# Shaping a minibinder against 5-hydroxyisourate hydrolase

The starting design is a 71-residue minibinder with three helices, modelled with the first two lying against strands and loops of a bacterial 5-hydroxyisourate hydrolase. Every structure and effect described here is computed rather than measured.

Target sequence: MTANSPITTHILDVSRGKPAAGVAVRLELWENTGQWQLCGTGTTNDDGRVVNLLDRASMVQGRYRLTFDTGNYYAELQASTFYPQVTVEFIVTATSEHYHVPLLLSPFGYSTYRGS

Starting binder: QPREEILRTQVEKAARGAESEETLRRAVRLIVEDFSEGGGEDDEDTEKLVEALLRAFERMREEREEARRRQ

Backbone model:
Amino acid sequence: MTANSPITTHILDVSRGKPAAGVAVRLELWENTGQWQLCGTGTTNDDGRVVNLLDRASMVQGRYRLTFDTGNYYAELQASTFYPQVTVEFIVTATSEHYHVPLLLSPFGYSTYRGS
Amino acid sequence: QPREEILRTQVEKAARGAESEETLRRAVRLIVEDFSEGGGEDDEDTEKLVEALLRAFERMREEREEARRRQ
Repeated sequence: MTANSPITTHILDVSRGKPAAGVAVRLELWENTGQWQLCGTGTTNDDGRVVNLLDRASMVQGRYRLTFDTGNYYAELQASTFYPQVTVEFIVTATSEHYHVPLLLSPFGYSTYRGS
Repeated sequence: QPREEILRTQVEKAARGAESEETLRRAVRLIVEDFSEGGGEDDEDTEKLVEALLRAFERMREEREEARRRQ
């Protein structure tokens, strides 16, 4: 579990009714110079979660994105997907809060929302 | 209730991708569990919500079928 990380995600393979294990995830912060700065990486565990994605001391307000390697995930399942990767941008306005950004994934559709 | 509307929407989307009714039930449980982690709900409340969402989805499916027959 990543309960101590201020930014968390949870990937659910809705088409199979299972957590999505083994998905590579990157977290990046937008810099005013026009570049994305890498803040954290991880691979989802058997529960579909990433451990220690970001240390709280490193968190700042700003524009972040999560990128999920959904193409490789489905390739290892020998399945096709519309999504070689999925990227979700979001805004952090309060560094004392927790931001949970789940991904509900299927081969040809996904959804996300701010969780609790 | 905005939170209930979010969950109903996610169930509908899950149903489009789920391979079977059993797979859909598993997906709905995972969605509800993830949605509830910050709220401290117990297992009985989770089960009740899963069943309510599945029943609501079935009712909508039946209503769509009825509307289609009227055309």

On binder helix 1, Q10 rests against target L104 and Y113 and hydrogen-bonds to S111, while A14 touches target V14. Helix 2 makes most of the contacts. Its T23, R26 and A27 meet the target stretch from V14 to G17, and its L30, I31 and F35 present a hydrophobic face to target L12, K18, P19, L104 and Y113. Further along, binder D34 hydrogen-bonds to target H10 and H100, and binder E37 forms a salt bridge with target R49.

Each variant makes three replacements in the current lead, the best binder so far, and is compared with it.

## Variant 1: P2R, A27V, E63A

Binder A27 sits against target V14, while P2 and E63 make no lasting contact. With these replacements, predicted binding is weaker, so the starting design stays.

V27 touches target V14 and G17, and binder R26 loses its hydrogen bond to the backbone of target R16. The branched valine may nudge helix 2 away from this loop.

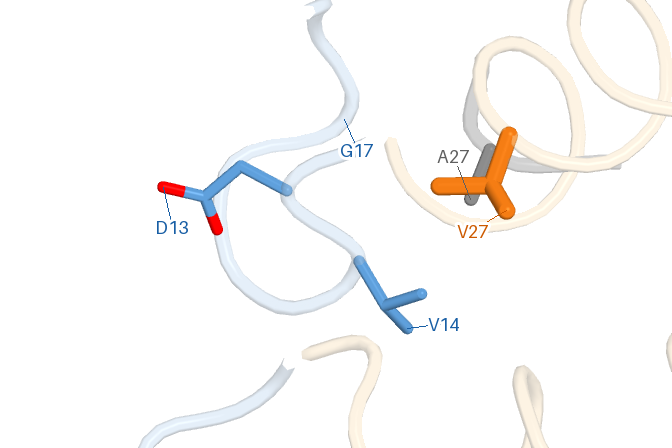
A27V beside target D13, V14 and G17, with the old side chain in gray, the new one in orange and target residues in blue. In every panel, a dashed line is a polar contact in that particular model; the text follows the consensus of the predictions, so the two can differ.

## Variant 2: R3H, Q10I, R26H

Binder R3 only grazes target S116, Q10 hydrogen-bonds to target S111, and R26 bonds to the backbone of target R16 and G17. The predicted effect is negative.

I10 still meets target L104 and Y113, and H26 still meets target G17, but both positions lose their hydrogen bonds. H3 has no stable partner. The missing polar contacts are the likely cost.

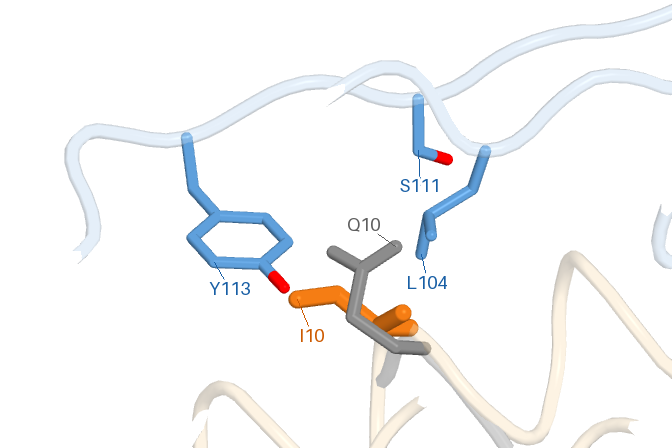
Q10I with target L104, S111 and Y113.

## Variant 3: E19S, L30Y, D34Y

E19, in the binder's first loop, brushes target S15. Binder L30 lies on target L12, K18 and P19, and D34 links target H10 and H100. Predicted binding becomes much weaker.

The variant cannot be placed reliably, so its contacts are unknown. Two tyrosines a helical turn apart may be too bulky for this surface.

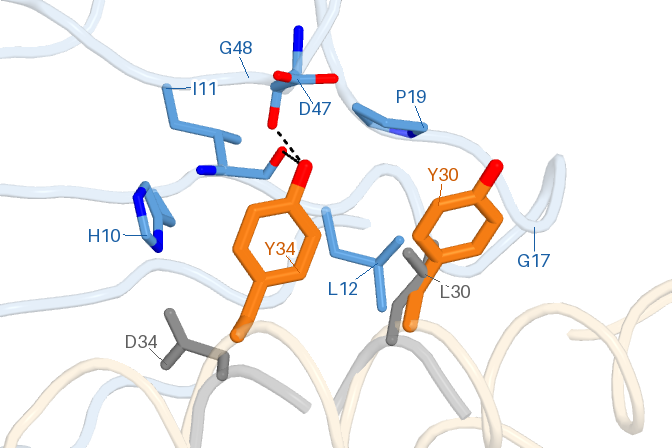
D34Y and L30Y near target H10, L12 and P19.

## Variant 4: D34F, F35W, G38T

Binder D34 engages the two target histidines, F35 leans on target Y113, and G38 has no regular partner. These replacements have a large negative predicted effect.

No trustworthy arrangement emerges. Phenylalanine cannot supply the aspartate's hydrogen bonds, and a larger ring next door could add crowding.

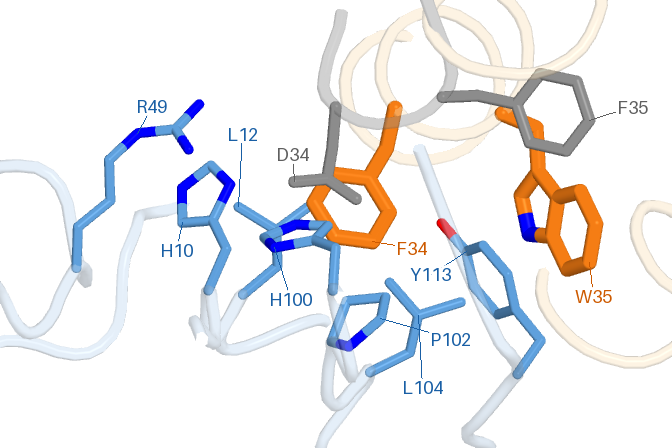
D34F and F35W with target H10, H100, P102 and Y113.

## Variant 5: A27Q, D34R, F35N

On helix 2, A27 meets target V14, D34 meets the histidine pair, and F35 meets target Y113. Here too, predicted binding is far weaker.

The binding geometry is uncertain. Reversing the charge at position 34 is a plausible cause, though a longer side chain at 27 or the lost ring at 35 could also contribute.

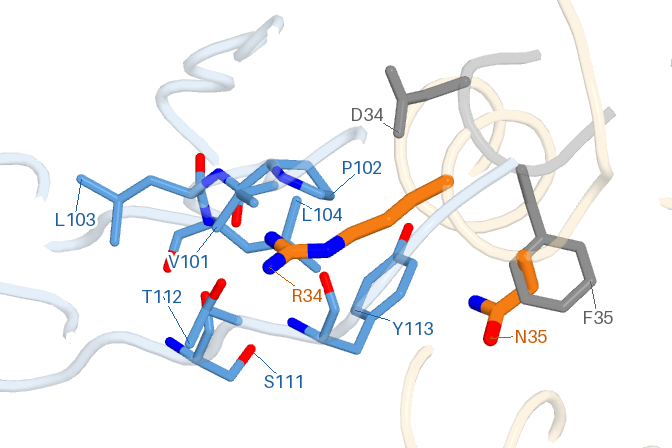
D34R and F35N laid onto the earlier design's pose, with target P102, L104 and Y113.

## Variant 6: T23A, G38Q, E51R

Binder T23 rests on target R16, while neither G38 nor E51 consistently reaches the target. Predicted binding is stronger, and this variant becomes the current lead, carrying all three replacements forward.

A23 keeps the contact with target R16, Q38 now lies against target H100, and R51 stays unengaged. Binder E19 also settles onto target S15 and R16, making a backbone-to-backbone hydrogen bond with S15. The smaller alanine may let the loops approach while glutamine extends the interface, but their contributions cannot be separated.

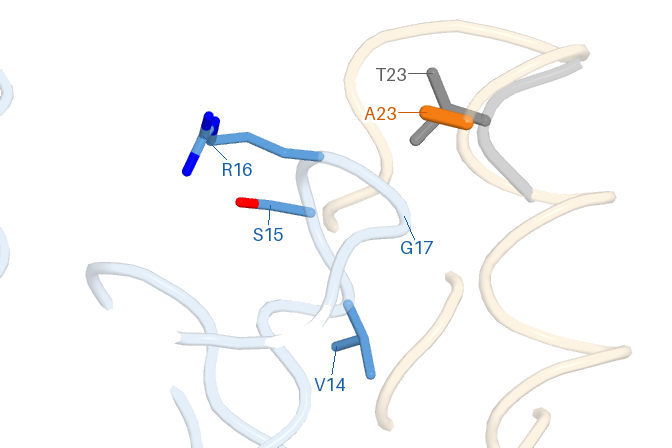
T23A beside target V14, S15, R16 and G17.

## Variant 7: P2R, Q38N, G39S

Binder Q38 touches target H100, whereas P2 and G39 lack persistent contacts. Predicted binding is essentially unchanged, and the current lead is kept.

N38 retains the contact with target H100 and adds a hydrogen bond to it, and binder I6 reaches target Y113. R2 and S39 find no partners. An extra hydrogen bond need not bring a gain, perhaps because it displaces bonds to water.

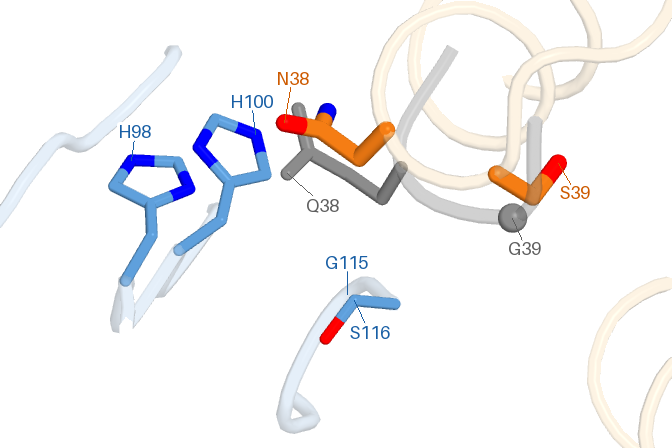
Q38N and G39S with target H98, H100, G115 and S116.

## Variant 8: A18L, I31N, D34N

Binder A18 skims target V14 and S15, I31 nestles against target V14 and L104, and D34 bonds to both histidines. The predicted effect is strongly negative.

The modelled complex is too uncertain to read. N31 puts a polar group at a hydrophobic position, and N34 keeps the aspartate's shape but removes its charge. Either could matter, as could the larger L18.

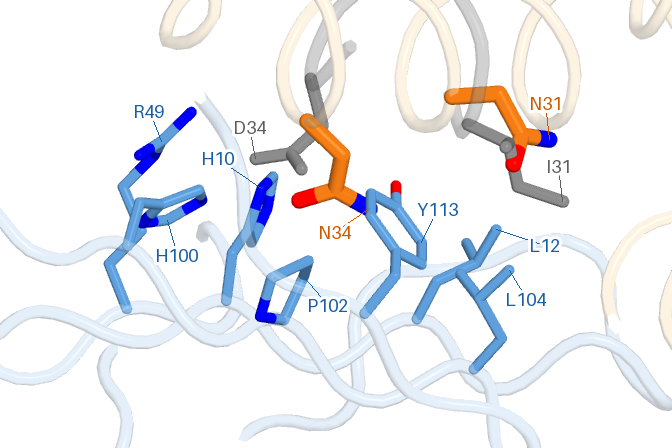
D34N and I31N with target H10, L12, H100 and L104.

## Variant 9: E19D, L30I, Q38M

In the current lead, E19 lies along target S15 and R16, L30 on target L12 and K18, and Q38 on target H100. Predicted binding weakens sharply.

D19 keeps the backbone bond to target S15 but no longer reaches R16. I30 adds target P19, and M38 adds target H98 and S116. Binder I31 gains target L12, and D34 gains a salt bridge to target R49. However, binder A14, A27 and I31 all lose target V14. This suggests a shift that uncovers the valine, a loss the new contacts do not repay.

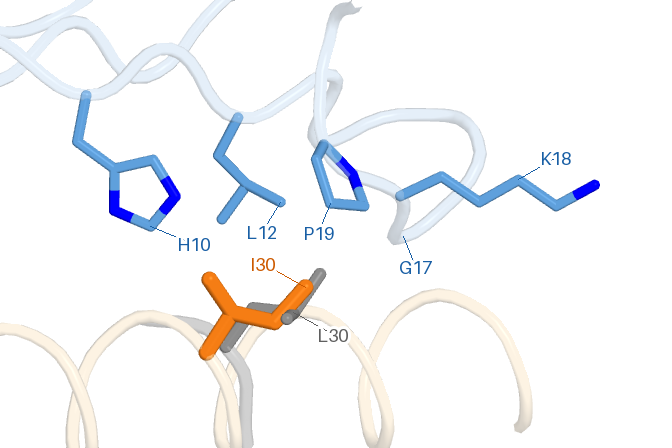
L30I with target H10, L12, K18 and P19.

## Variant 10: A18R, E19D, L30F

Binder A18 lightly touches target V14 and S15, E19 holds target S15 and R16, and L30 covers target L12 and K18. The result is much weaker predicted binding.

No dependable placement is found, even with D34 intact. Phenylalanine may fit poorly in the leucine's space, or the loop replacements may disturb the approach to target S15.

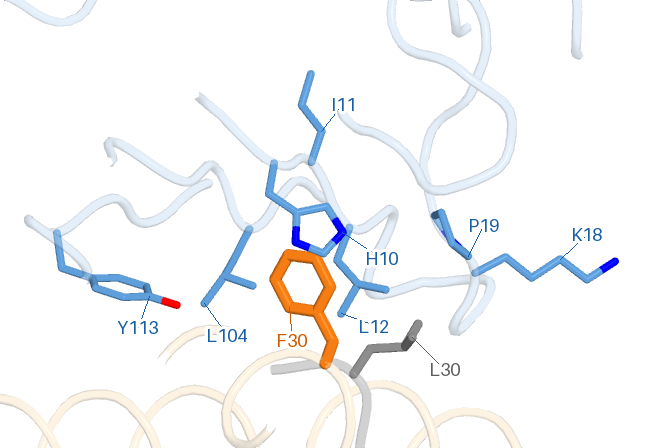
L30F near target H10, L12, K18 and P19.

## Variant 11: E19D, A27Q, D34E

Binder E19 and A27 meet the target loop from V14 to R16, while D34 bridges target H10 and H100. A large negative predicted effect follows.

Where this variant sits is unresolved. All charges are preserved, so side-chain length is a likelier problem: glutamate may overshoot the histidines, glutamine may crowd target V14, and D19 may fall short of target R16.

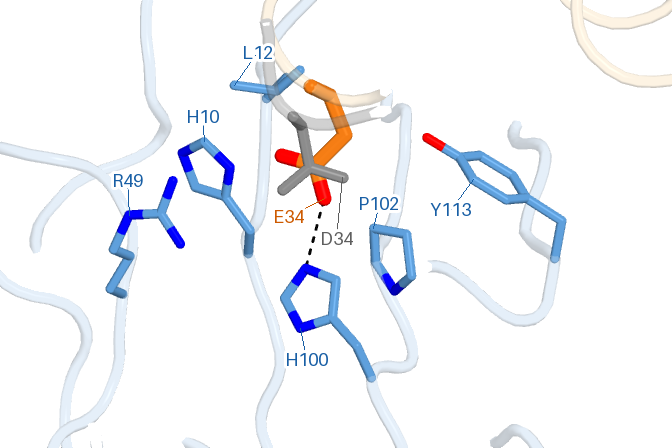
D34E with target H10, R49 and H100.

## Variant 12: A18Q, L30A, D34W

Binder A18 is at the fringe of the target loop, L30 contacts target L12 and K18, and D34 pairs with the histidines. Predicted binding is far weaker than for the current lead.

New contacts cannot be assigned with confidence. Alanine probably leaves hydrophobic surface uncovered, while tryptophan brings a large ring to a polar site.

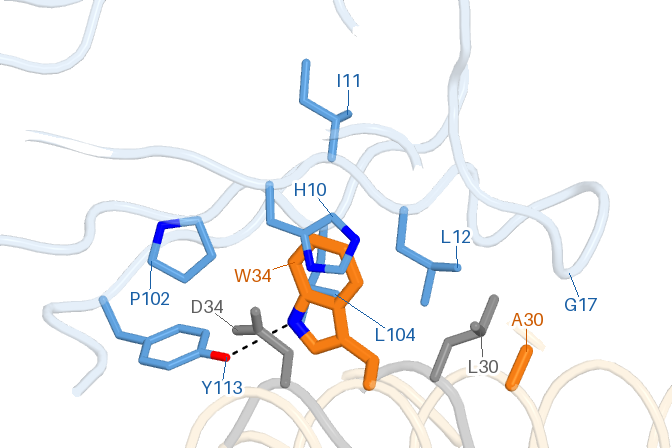
D34W and L30A with target H10, L12, P102 and L104.

## Variant 13: E19R, A23E, D34L

Binder E19 and A23 both touch target R16, and D34 hydrogen-bonds to target H10 and H100. The predicted effect is negative and large.

The prediction settles on no clear binding mode. R19 might repel target R16, E23 might crowd the loop, and L34 has no side-chain group to bond with histidine.

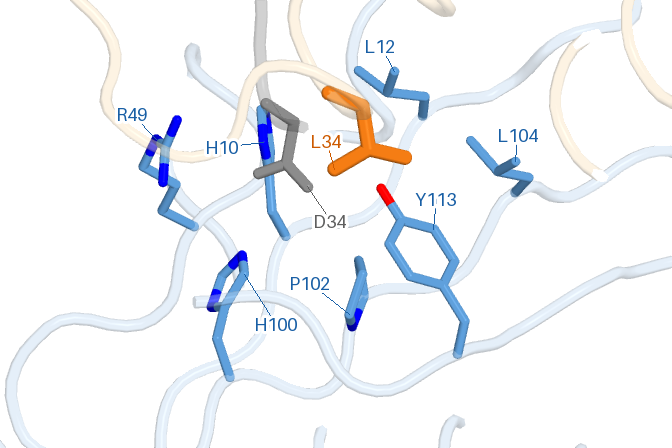
D34L with target H10, L12, R49 and H100.

## Variant 14: A23K, L30Y, D34Q

Along helix 2, A23 meets target R16, L30 meets target L12 and K18, and D34 meets the histidines. This combination greatly weakens predicted binding.

Its position on the target is in doubt. Possible causes include a positive lysine beside target R16, excess bulk at 30 and the missing carboxylate at 34.

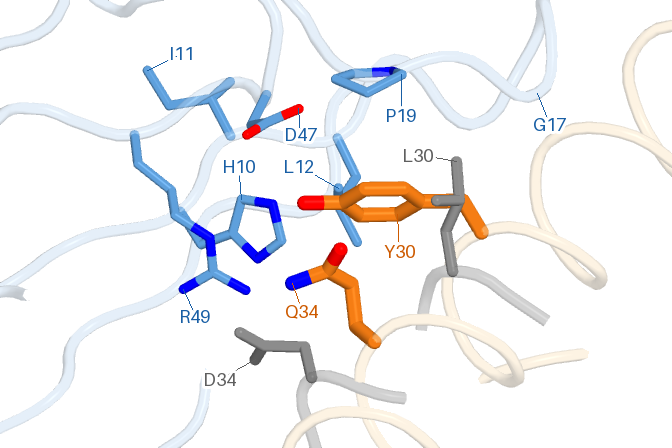
L30Y and D34Q laid onto the earlier design's pose, with target H10, L12, P19 and R49.

## Variant 15: E19L, L30N, F35N

Binder E19 contacts target S15 and R16, L30 contacts target L12 and K18, and F35 contacts target Y113. Predicted binding again comes out much weaker.

There is no reliable interface to inspect. Two asparagines likely strip away much of the hydrophobic face of helix 2, and they may also destabilize the helix itself.

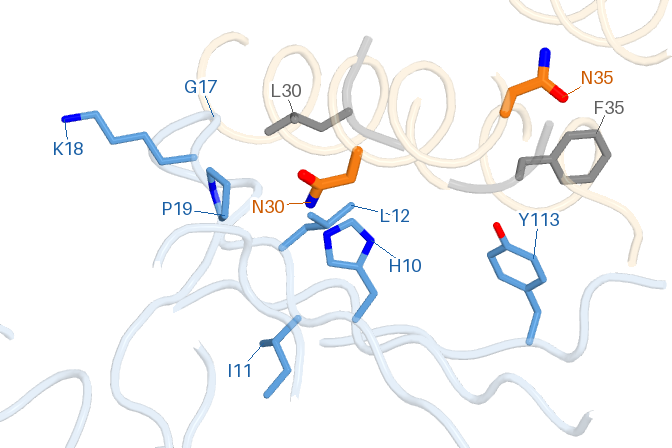
L30N and F35N laid onto the earlier design's pose, with target L12, K18, P19 and Y113.

## Variant 16: P2R, G17A, E58V

Binder G17, at the end of helix 1, just reaches target S15, while P2 and E58 have no sustained contact. The predicted effect is positive, and the variant becomes the current lead.

A17 makes glancing contact with target V14, S15 and S106, while R2 and V58 remain unengaged. Target Y113 gains binder I6 and loses binder F35. Alanine may steady the helix end, but the contacts do not clearly explain the gain: P2R and the I6 contact also appear in variant 7 without net benefit.

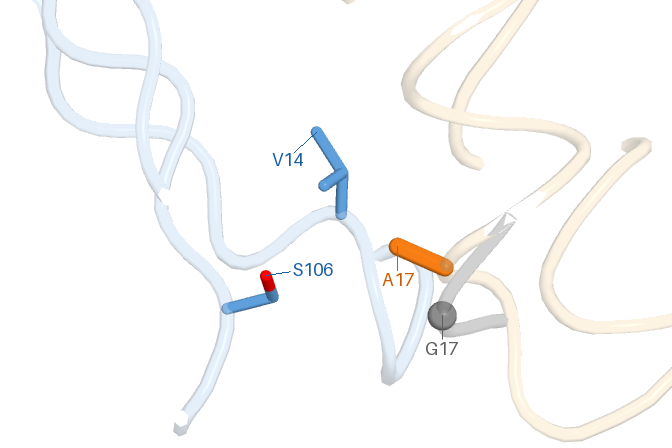
G17A with target V14 and S106.

## The design with P2R, G17A, T23A, G38Q, E51R and E58V

Variant 16, which includes the replacements from variant 6, is the best design overall. Its interface is confidently modelled, and its predicted binding is much stronger than that of the starting design.

Final binder: QRREEILRTQVEKAARAAESEEALRRAVRLIVEDFSEQGGEDDEDTEKLVRALLRAFVRMREEREEARRRQ

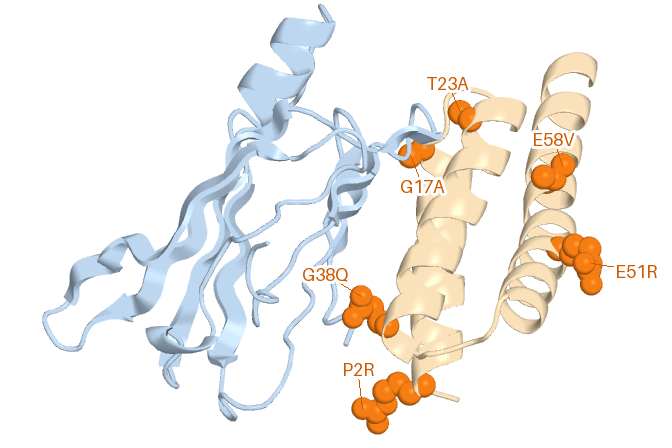
The whole final complex, with the target in pale blue, the binder in pale orange and side chains that differ from the start as orange spheres.

## What this target wants from a binder

Because replacements always come in groups, preferences at single positions are inferences. The predictions favor a short, acidic D34 facing target H10 and H100, with L30 on target L12, K18 and P19 and a hydrophobic I31 on target L104. Every variant that alters one of these binder positions has much weaker predicted binding, even when the replacement is conservative.

Around the target loop from V14 to R16, the predictions favor close approach: small alanines at binder positions 14, 17, 23 and 27, with E19 lying along target S15 and R16. They also favor keeping binder Q10 bonded to target S111 and R26 bonded to the target backbone. In the best model, binder E37 pairs with target R49, a hydrophobic I6 meets target Y113, and Q38 meets target H100, where asparagine appears to serve about as well.

The predictions disfavor aromatic bulk at binder positions 30 and 34, polar side chains on the hydrophobic face of helix 2, larger residues at 27, and extra contacts gained at the price of uncovering target V14.